Scientist: How does a nanobody grip a site made mostly of loops, where greasy methionines, prolines and aromatic rings lie among acidic side chains that prefer water? The target is a bacterial VOC domain-containing protein.

Its sequence is: MKNAINWFEIPATDYERAKKFYNAMLGIEIADMPMPEGQYGMFPYDNDNNGVGGGLVEMEGVKPSAEGITIYLNGGDDLSAPLGRVGAAGGKVIMPKTDIGENGFMAQFLDTEGNRVALHSWN

The starting nanobody is: QVQLQESGGGLVQPGGSLRLSCAASGFTLSRYFMSWVRQAPGEGREWVSYIMPNIGKTYYARSVKGRFTIARDNVKNTLYLLMDSLKSDDTAVYYCARLKPTGNSEDEFDHWGQGTQVTVSS

This is the structural model for those sequences.
């Protein structure tokens, strides 16, 4: 088993607001997936090389929370870049860029939906 | 070379069943969103079902939910559409398609099969 997870999902109460936040903060383009009910968007990932992707989900029974599981999103080369965009994108930094020794750096933020989400980078 | 080849279409009476197959080559089918899309004569394309990469969660258009089942066989690298309780409104050419993840793409699918005809007629 190469990866501990195969897919993640981040819940939203307002899909378009959350999509705008993650697009701006991460510098990405979340791809909308047509759905009969609710909203679903796909974070970009490397399909051909066993990359791990995830979804942004607005559906019945799926609720944001600042408690429970923490997802560490890929902060790119240096998480300072996406972290620095959190405030302007409408979120709130709750743990600044923190040196975790030989494992690199981490940070945490609240997204526009109230989820507590983390970032990791090696620099 | 990415290729998708559908088969299994045919003529069936209302209430009948069919299984469509889509043989994939040149890529690992389970690594992509895969879809069935249909087109009735003189109409636009209508998505029918999706299956997610890796975890294989499935989604259906309201018009087919409860009657159609999308599935994949990762060993054979083949996508299926099991169609039950067929209606005349299901008459269409059915296409297997591979989705590329883009937020603003005018074409969500980067590869299509040639299609297989399903005709529901009494």
């Amino acid at each position: 088993m190469k990866n501990a997870i195969n897919w993640f999902e981040i819940p939203a109460t307002d899909y378009e607001r959350a999509k705008k936040f993650y697009n701006a903060m991460l510098g990405i383009e979340i791809a909308d997936m047509p759905m009969p009910e609710g909203q679903y968007g796909m974070f970009p990932y490397d399909n051909d090389n066993n990359g791990v992707g995830g979804g942004l989900v607005e559906m019945e029974g799926v609720k944001p929370s600042a408690e429970g599981i923490t997802i560490y999103l890929n902060g790119g080369d240096d998480l300072s870049a996406p972290l620095g965009r959190v405030g302007a994108a409408g979120g709130k930094v709750i743990m600044p860029k923190t040196d975790i020794g030989e494992n690199g750096f981490m940070a945490q933020f609240l997204d526009t939906e109230g989820n507590r989400v983390a970032l990791h980078s090696w620099n | 070379q990415v290729q998708l080849q559908e088969s299994g279409g045919g003529l069936v009476q209302p209430g009948g069943s069919l299984r469509l197959s889509c043989a994939a080559s040149g890529f690992t089918l389970s690594r992509y969103f895969m879809s069935w899309v249909r087109q009735a004569p003189g109409e636009g394309r209508e998505w029918v079902s999706y299956i997610m990469p890796n975890i294989g969660k499935t989604y259906y258009a309201r018009s087919v939910k409860g009657r159609f089942t999308i599935a994949r066989d990762n060993v054979k690298n083949t996508l299926y559409l099991l169609m039950d309780s067929l209606k005349s409104d299901d008459t269409a050419v059915y296409y297997c398609a591979r989705l590329k993840p883009t937020g603003n793409s005018e074409d969500e699918f980067d590869h299509w099969g040639q299609g297989t005809q399903v005709t529901v007629s009494s």

Colleague: It has to cover nonpolar surface while leaving polar groups with water or a partner. The structures and binding outcomes we discuss are all computed predictions, with nothing measured in the lab. Numbering runs sequentially along each chain, not by an antibody scheme. Each step is compared with the parent, the best design so far, and only an improvement replaces it.

Scientist: True or false: N104S in the binder's CDR3 strengthens binding.

Colleague: False; predicted binding is essentially unchanged. Asparagine rests against target E29, while the shorter serine only grazes it, and binder L99 picks up target M42. The E29 contact seems to count for little, and N104 stays.

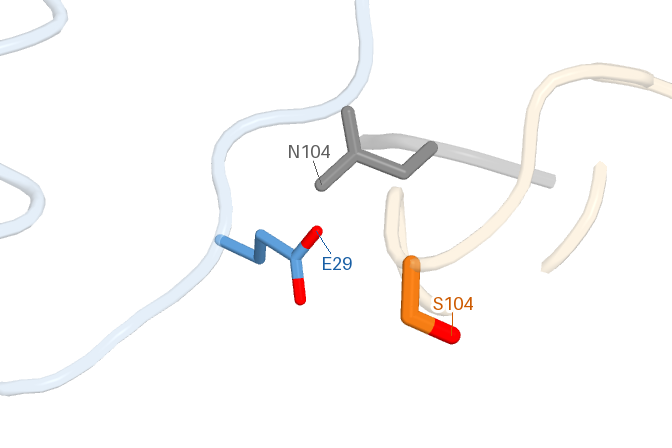
N104S beside target E29, with the old side chain gray, the new one orange and target residues blue. In every panel, a dashed line is a polar contact in that particular model; the description keeps to bonds found in a majority of the models.

Scientist: Can you tell me whether Y50W in CDR2 damages the interface?

Colleague: No, it is predicted to benefit binding, and it becomes the parent. Tyrosine lies against target M33 and P34. Tryptophan keeps M33, reaches M35 and Y40, and hydrogen-bonds to the P34 backbone. Elsewhere, binder R31 settles against target N47, and binder L99 against target M42. The indole probably suits this spot because it combines a broad nonpolar face with a hydrogen-bond donor.

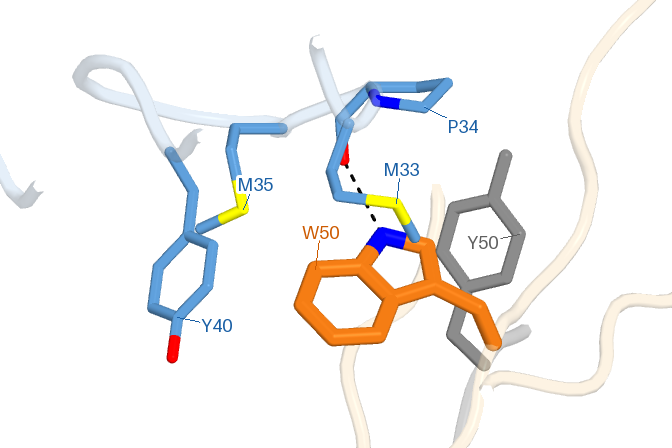
Y50W with target M33, P34, M35 and Y40.

Scientist: N54L in CDR2: keep or toss, binding-wise?

Colleague: Either, since modelled binding is unaffected, so the parent retains N54. Asparagine's hydrogen bond to the backbone of target N6 gives way to leucine packing against the same residue, apparently an even trade.

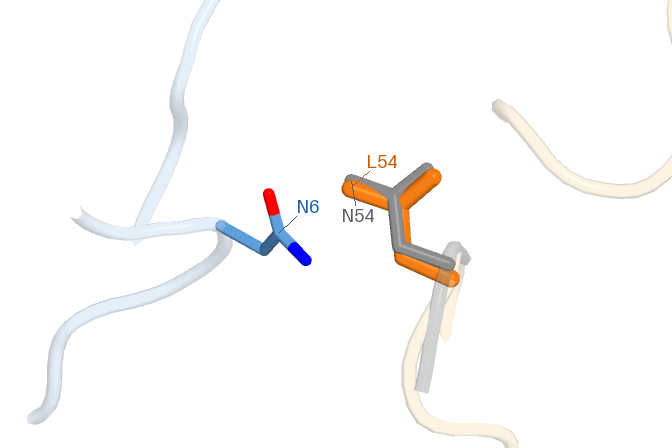
N54L next to target N6.

Scientist: Does the K100F variant, in CDR3, lose affinity?

Colleague: No, predicted affinity is preserved. Lysine only brushes target M42, and phenylalanine only brushes target N47, though binder R62 and P101 gain packing against target E37 and M42, respectively. A ring presumably offers little without a surface to cover. K100 remains.

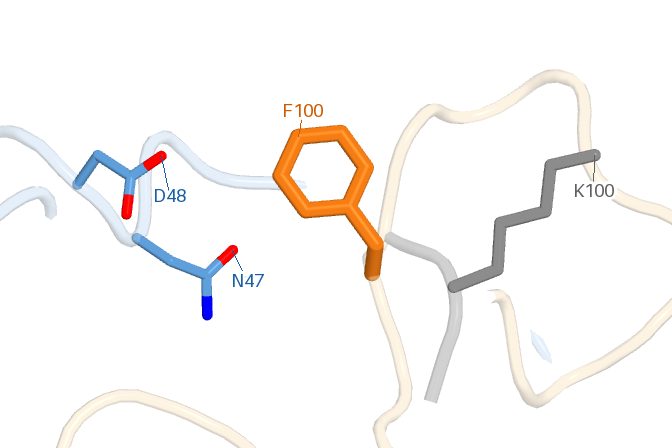
K100F with target N47 and D48.

Scientist: Evaluate the effect of E108L, in CDR3, on affinity.

Colleague: Computed affinity increases, so L108 joins W50 in the parent. Glutamate makes only glancing contact with target D32, another acid, whereas leucine sits against target P34. The gain may come from covering the proline ring, from removing a negative charge near an acidic loop, or both.

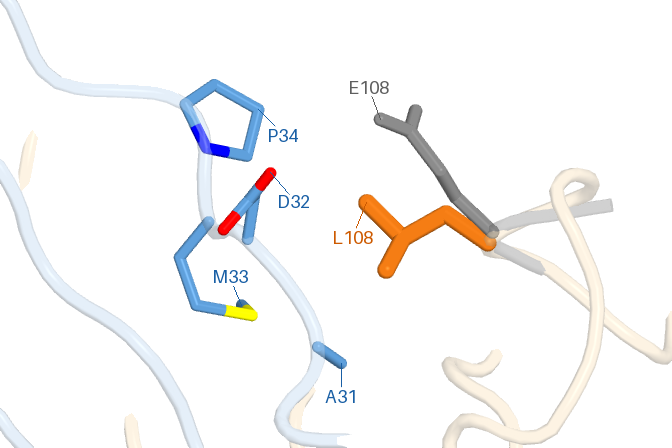
E108L alongside target A31, D32, M33 and P34.

Scientist: Does I55M in CDR2 impair binding?

Colleague: No; binding is left intact in the prediction. Branched isoleucine and flexible methionine both lean on target W7, which seems to accept either nonpolar shape. The parent keeps I55.

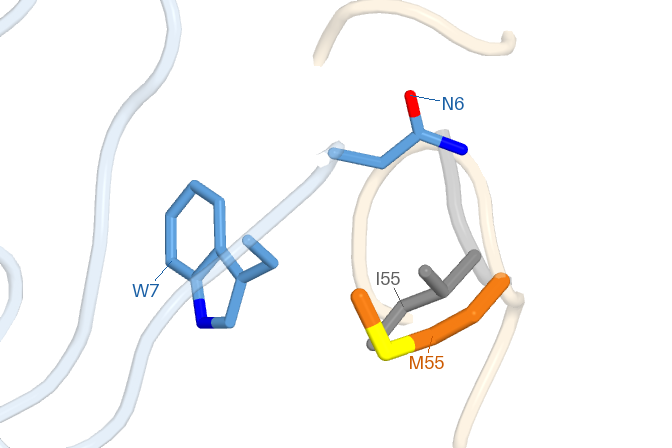
I55M near target N6 and W7.

Scientist: True or false: G103Y in CDR3 strengthens binding.

Colleague: False; predicted binding gets weaker, so G103 stays. Glycine skims target E29 and A31. Tyrosine finds packing against target P44, but the salt bridge between binder R62 and target E37 disappears. One reading is that fitting a ring where there was no side chain shifts the binder at the expense of a contact elsewhere.

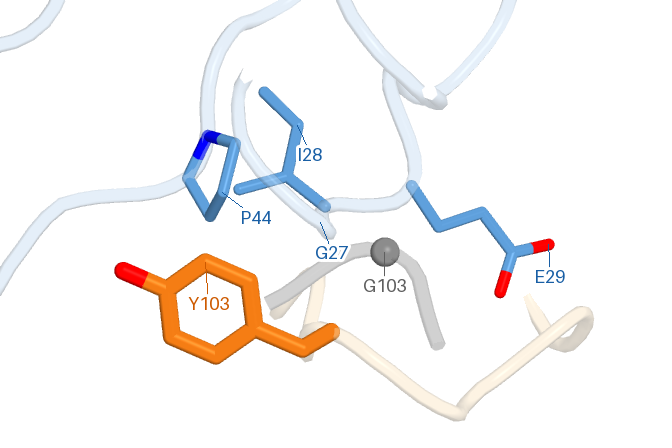
G103Y, with the old binder laid onto the new pose, and target G27, I28, E29 and P44.

Scientist: Would you be able to tell me whether Y32W in CDR1 damages the interface?

Colleague: No, binding is expected to hold. Both rings lie against target N47 and hydrogen-bond to target D48, although tryptophan lacks tyrosine's packing against D48. Each can offer the carboxylate a donor, which may explain the tie. Y32 carries on.

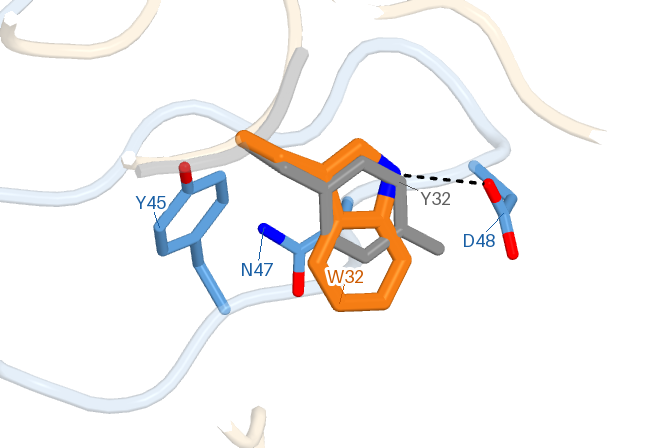
Y32W with target Y45, N47 and D48.

Scientist: P101Y in CDR3: keep or toss?

Colleague: Either; predicted binding is unaffected, and P101 remains. Proline sits at the fringe of target P44, Y45 and N47. Tyrosine presses against target E29, A31 and P44, hydrogen-bonds to the E29 backbone, and forms a backbone-to-backbone bond with Y45. Binder K100 also gains a salt bridge to target D48. However, binder R31 loses its backbone bond to target Y45, and binder Y32 and W50 lose packing against target D48 and Y40, respectively. The gains and losses appear to cancel.

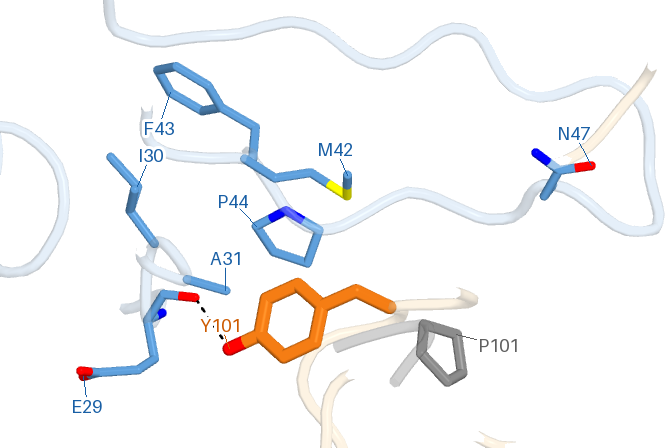
P101Y among target E29, I30, A31, M42, F43, P44 and N47.

Scientist: Does the F33G variant, in CDR1, lose affinity?

Colleague: No, computed affinity is preserved. Phenylalanine touches target W7, M33 and M42, while glycine has no lasting contact. Its neighbours may compensate: binder W50 and P53 both reach target M42, and P53 also meets target Y45, although W50 lets go of target M35. The parent still carries F33.

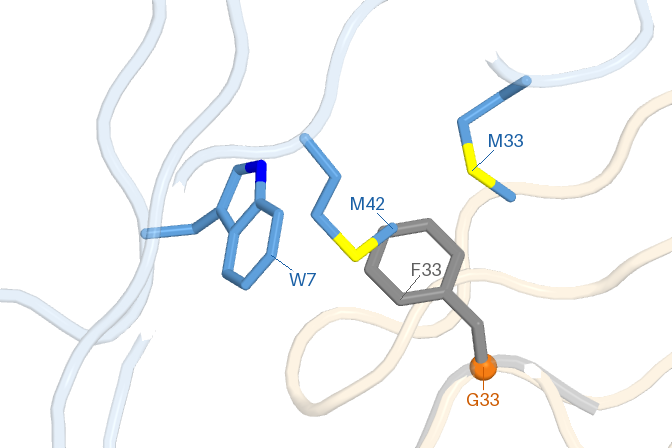
F33G with target W7, M33 and M42.

Scientist: Evaluate the effect of F33W at that same position.

Colleague: Predicted affinity decreases, and the change is dropped. Tryptophan keeps phenylalanine's partners and adds target Y40, but binder W50 loses Y40, and binder Y59 loses target M59. The larger ring probably competes with its neighbours for space.

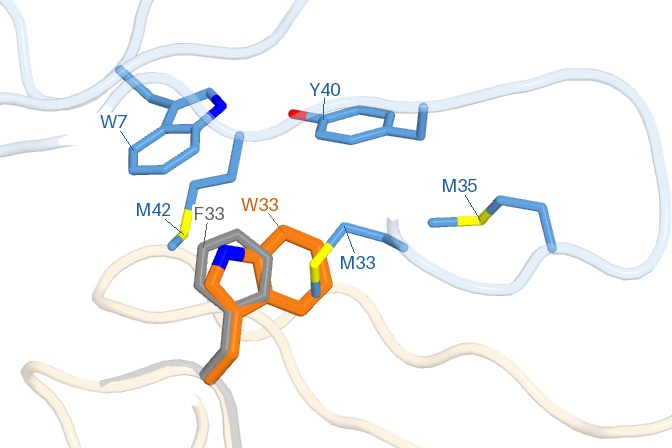
F33W amid target W7, M33, M35, Y40 and M42.

Scientist: Does N104K in CDR3 impair binding?

Colleague: No; modelled binding is left intact. In this parent asparagine hardly reaches target E29, and lysine does no better, forming no salt bridge. Simply placing an opposite charge nearby seems insufficient, so N104 stays.

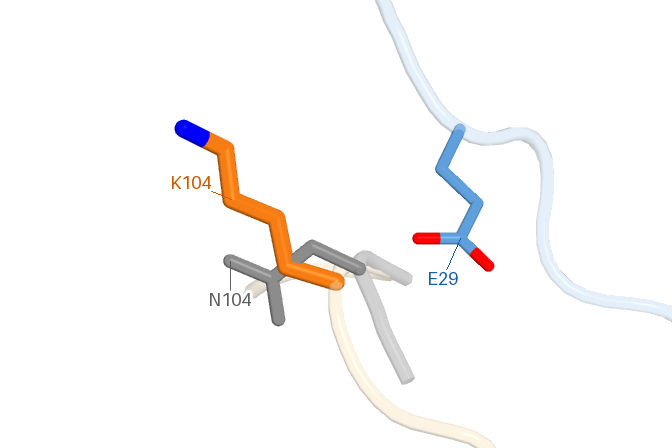
N104K beside target E29.

Scientist: True or false: F33Y in CDR1 strengthens binding.

Colleague: False; binding is predicted to weaken, and F33 is retained. Tyrosine holds on to target M33 but loses W7 and M42, and binder Y32 no longer packs against target D48. The added hydroxyl may be too bulky or too polar here. With glycine tolerated and tryptophan penalized, exceeding phenylalanine's size looks costlier than leaving a gap.

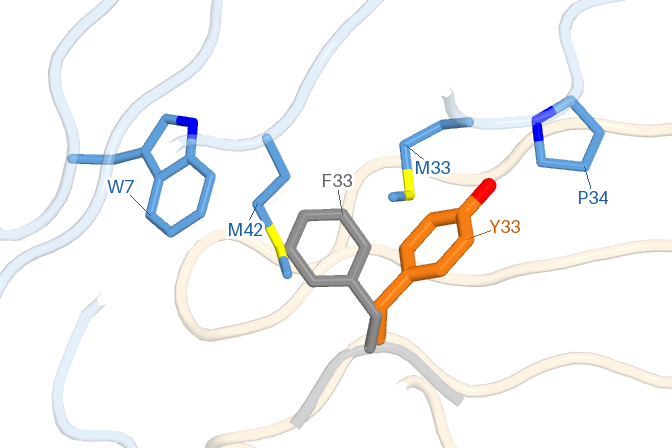
F33Y with target W7, M33, P34 and M42.

Scientist: Can you tell me whether W50F in CDR2 damages the interface?

Colleague: Yes, binding is expected to suffer, so W50 stays. Phenylalanine still meets target P34 and M35, but gives up M33, Y40 and the hydrogen bond to the P34 backbone. Tyrosine also lacks that bond and the Y40 contact, suggesting that the indole's reach and donor set it apart, though these steps cannot separate the two.

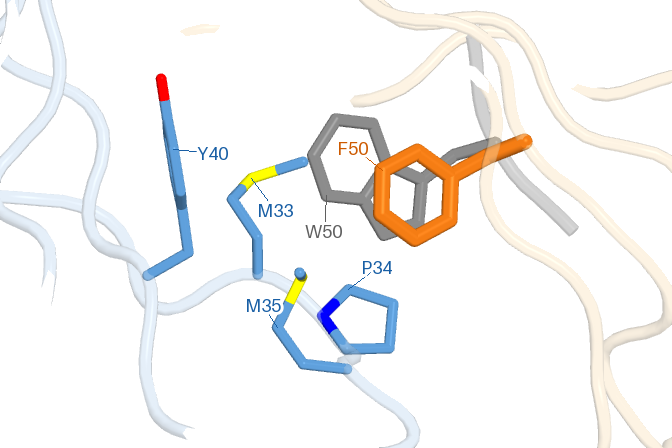
W50F against target M33, P34, M35 and Y40.

Scientist: Y59I in CDR2: keep or toss, binding-wise?

Colleague: Either, as computed binding is unaffected. Tyrosine covers target M35 and M59, while isoleucine covers target M35 and P36. One nonpolar contact seems to stand in for another, and the parent keeps Y59.

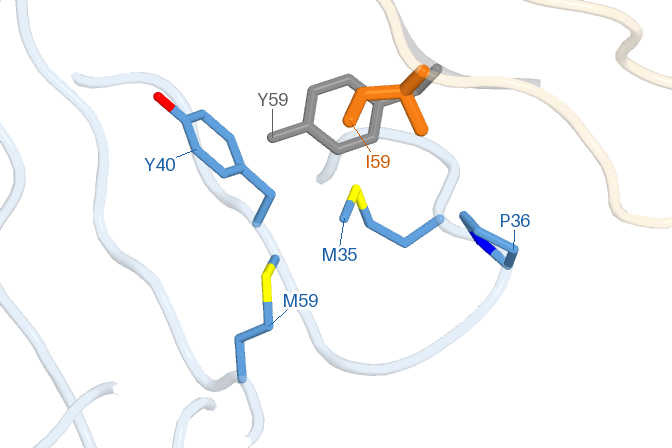
Y59I with target M35, P36, Y40 and M59.

Scientist: Does the T102S variant, in CDR3, lose affinity?

Colleague: No, predicted affinity is preserved. Threonine and serine both just graze target P44, so the methyl group probably contributes little. T102 remains.

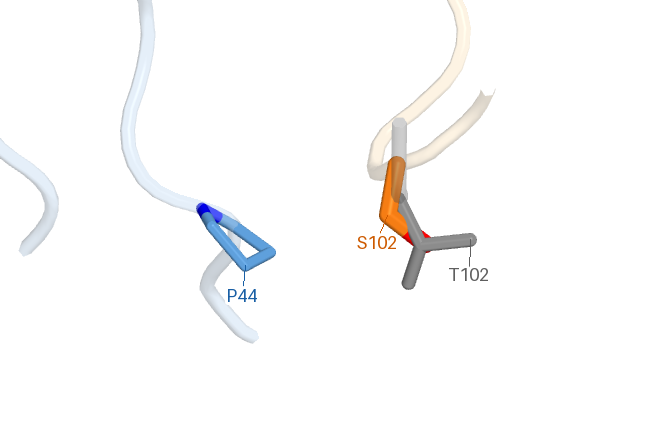
T102S near target P44.

Scientist: Evaluate the effect of S105Y, also in CDR3.

Colleague: There is no discernible effect on modelled affinity. Serine has no stable target contact in this parent, and tyrosine only skims target K19, E29 and D32. The ring apparently finds nowhere to settle, and S105 stays.

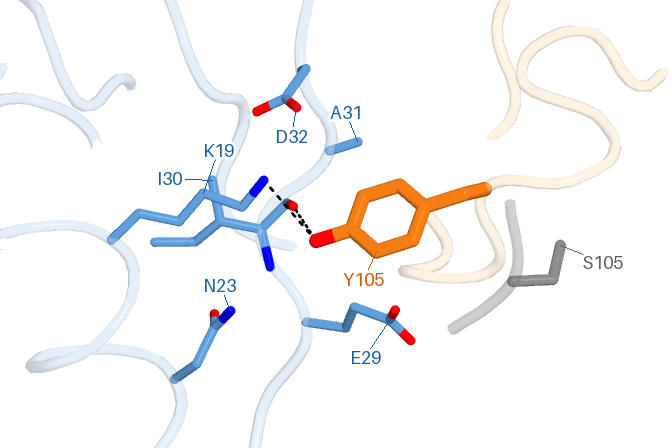
S105Y with target K19, N23, E29, I30, A31 and D32.

Scientist: Does L99V in CDR3 impair binding?

Colleague: No, it improves predicted binding and enters the parent. Leucine here contacts target M33, while the shorter valine contacts both M33 and M42. Binder F33 also gains target Y40, and binder S105 hydrogen-bonds to both the backbone and side chain of target D32. A compact side chain may let the surrounding loops seat better, so part of the benefit could be indirect.

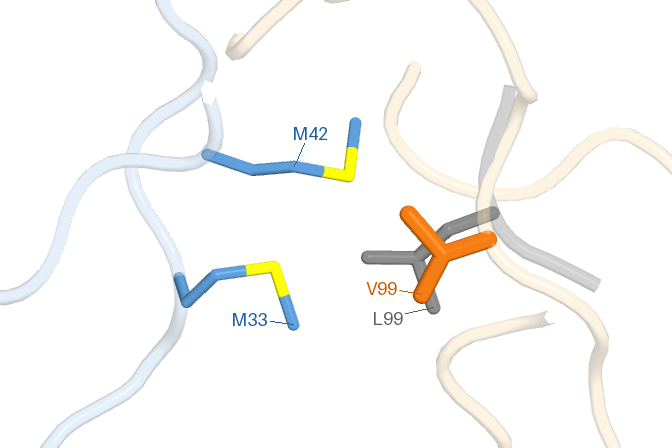
L99V beside target M33 and M42.

Scientist: Which design comes out best overall?

Colleague: The one combining Y50W, E108L and L99V. It ranks far above the start in predicted binding, and its interface is modelled with confidence.

Its sequence is: QVQLQESGGGLVQPGGSLRLSCAASGFTLSRYFMSWVRQAPGEGREWVSWIMPNIGKTYYARSVKGRFTIARDNVKNTLYLLMDSLKSDDTAVYYCARVKPTGNSEDLFDHWGQGTQVTVSS

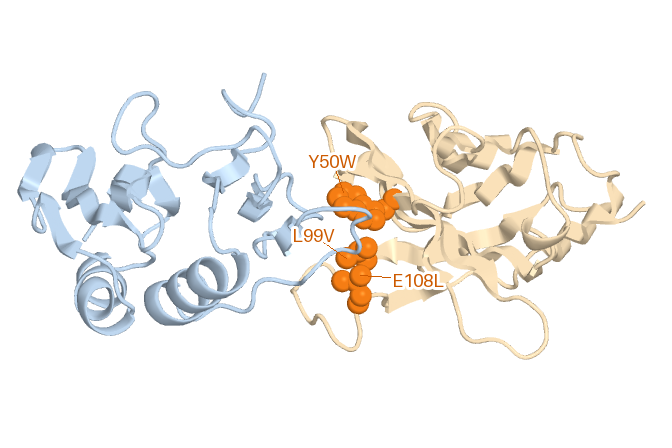
The whole final complex, with the target pale blue, the binder pale orange and side chains that differ from the start as orange spheres.

Scientist: So what does this target want from a binder?

Colleague: The predictions favor well-fitted nonpolar cover over the target's M33 to P36 loop and nearby Y40 and M42. On the binder, that means tryptophan at 50 for broad packing and a bond to the target backbone, compact valine at 99, and leucine over glutamate at 108. Binder W47 and Y59 extend that cover, while binder M52, P53 and I55 gather around target W7. Positions 55 and 59 each accept another nonpolar side chain.

Polar contacts complete the modelled interface: binder R31 with target Y45, N47 and N50, binder Y32 with target D48, binder R62 with target E37, and binder S105 with target D32. No step varies binder R31, W47, M52, P53 or R62, so their importance is inferred from contacts alone.

The predictions argue against rings larger than phenylalanine at binder position 33, smaller rings at 50, and tyrosine in place of G103. They show no reward for the changes tried at 100, 101, 102, 104 and 105. Above all, they favor side chains that add contact without costing the rest of the binder its hold.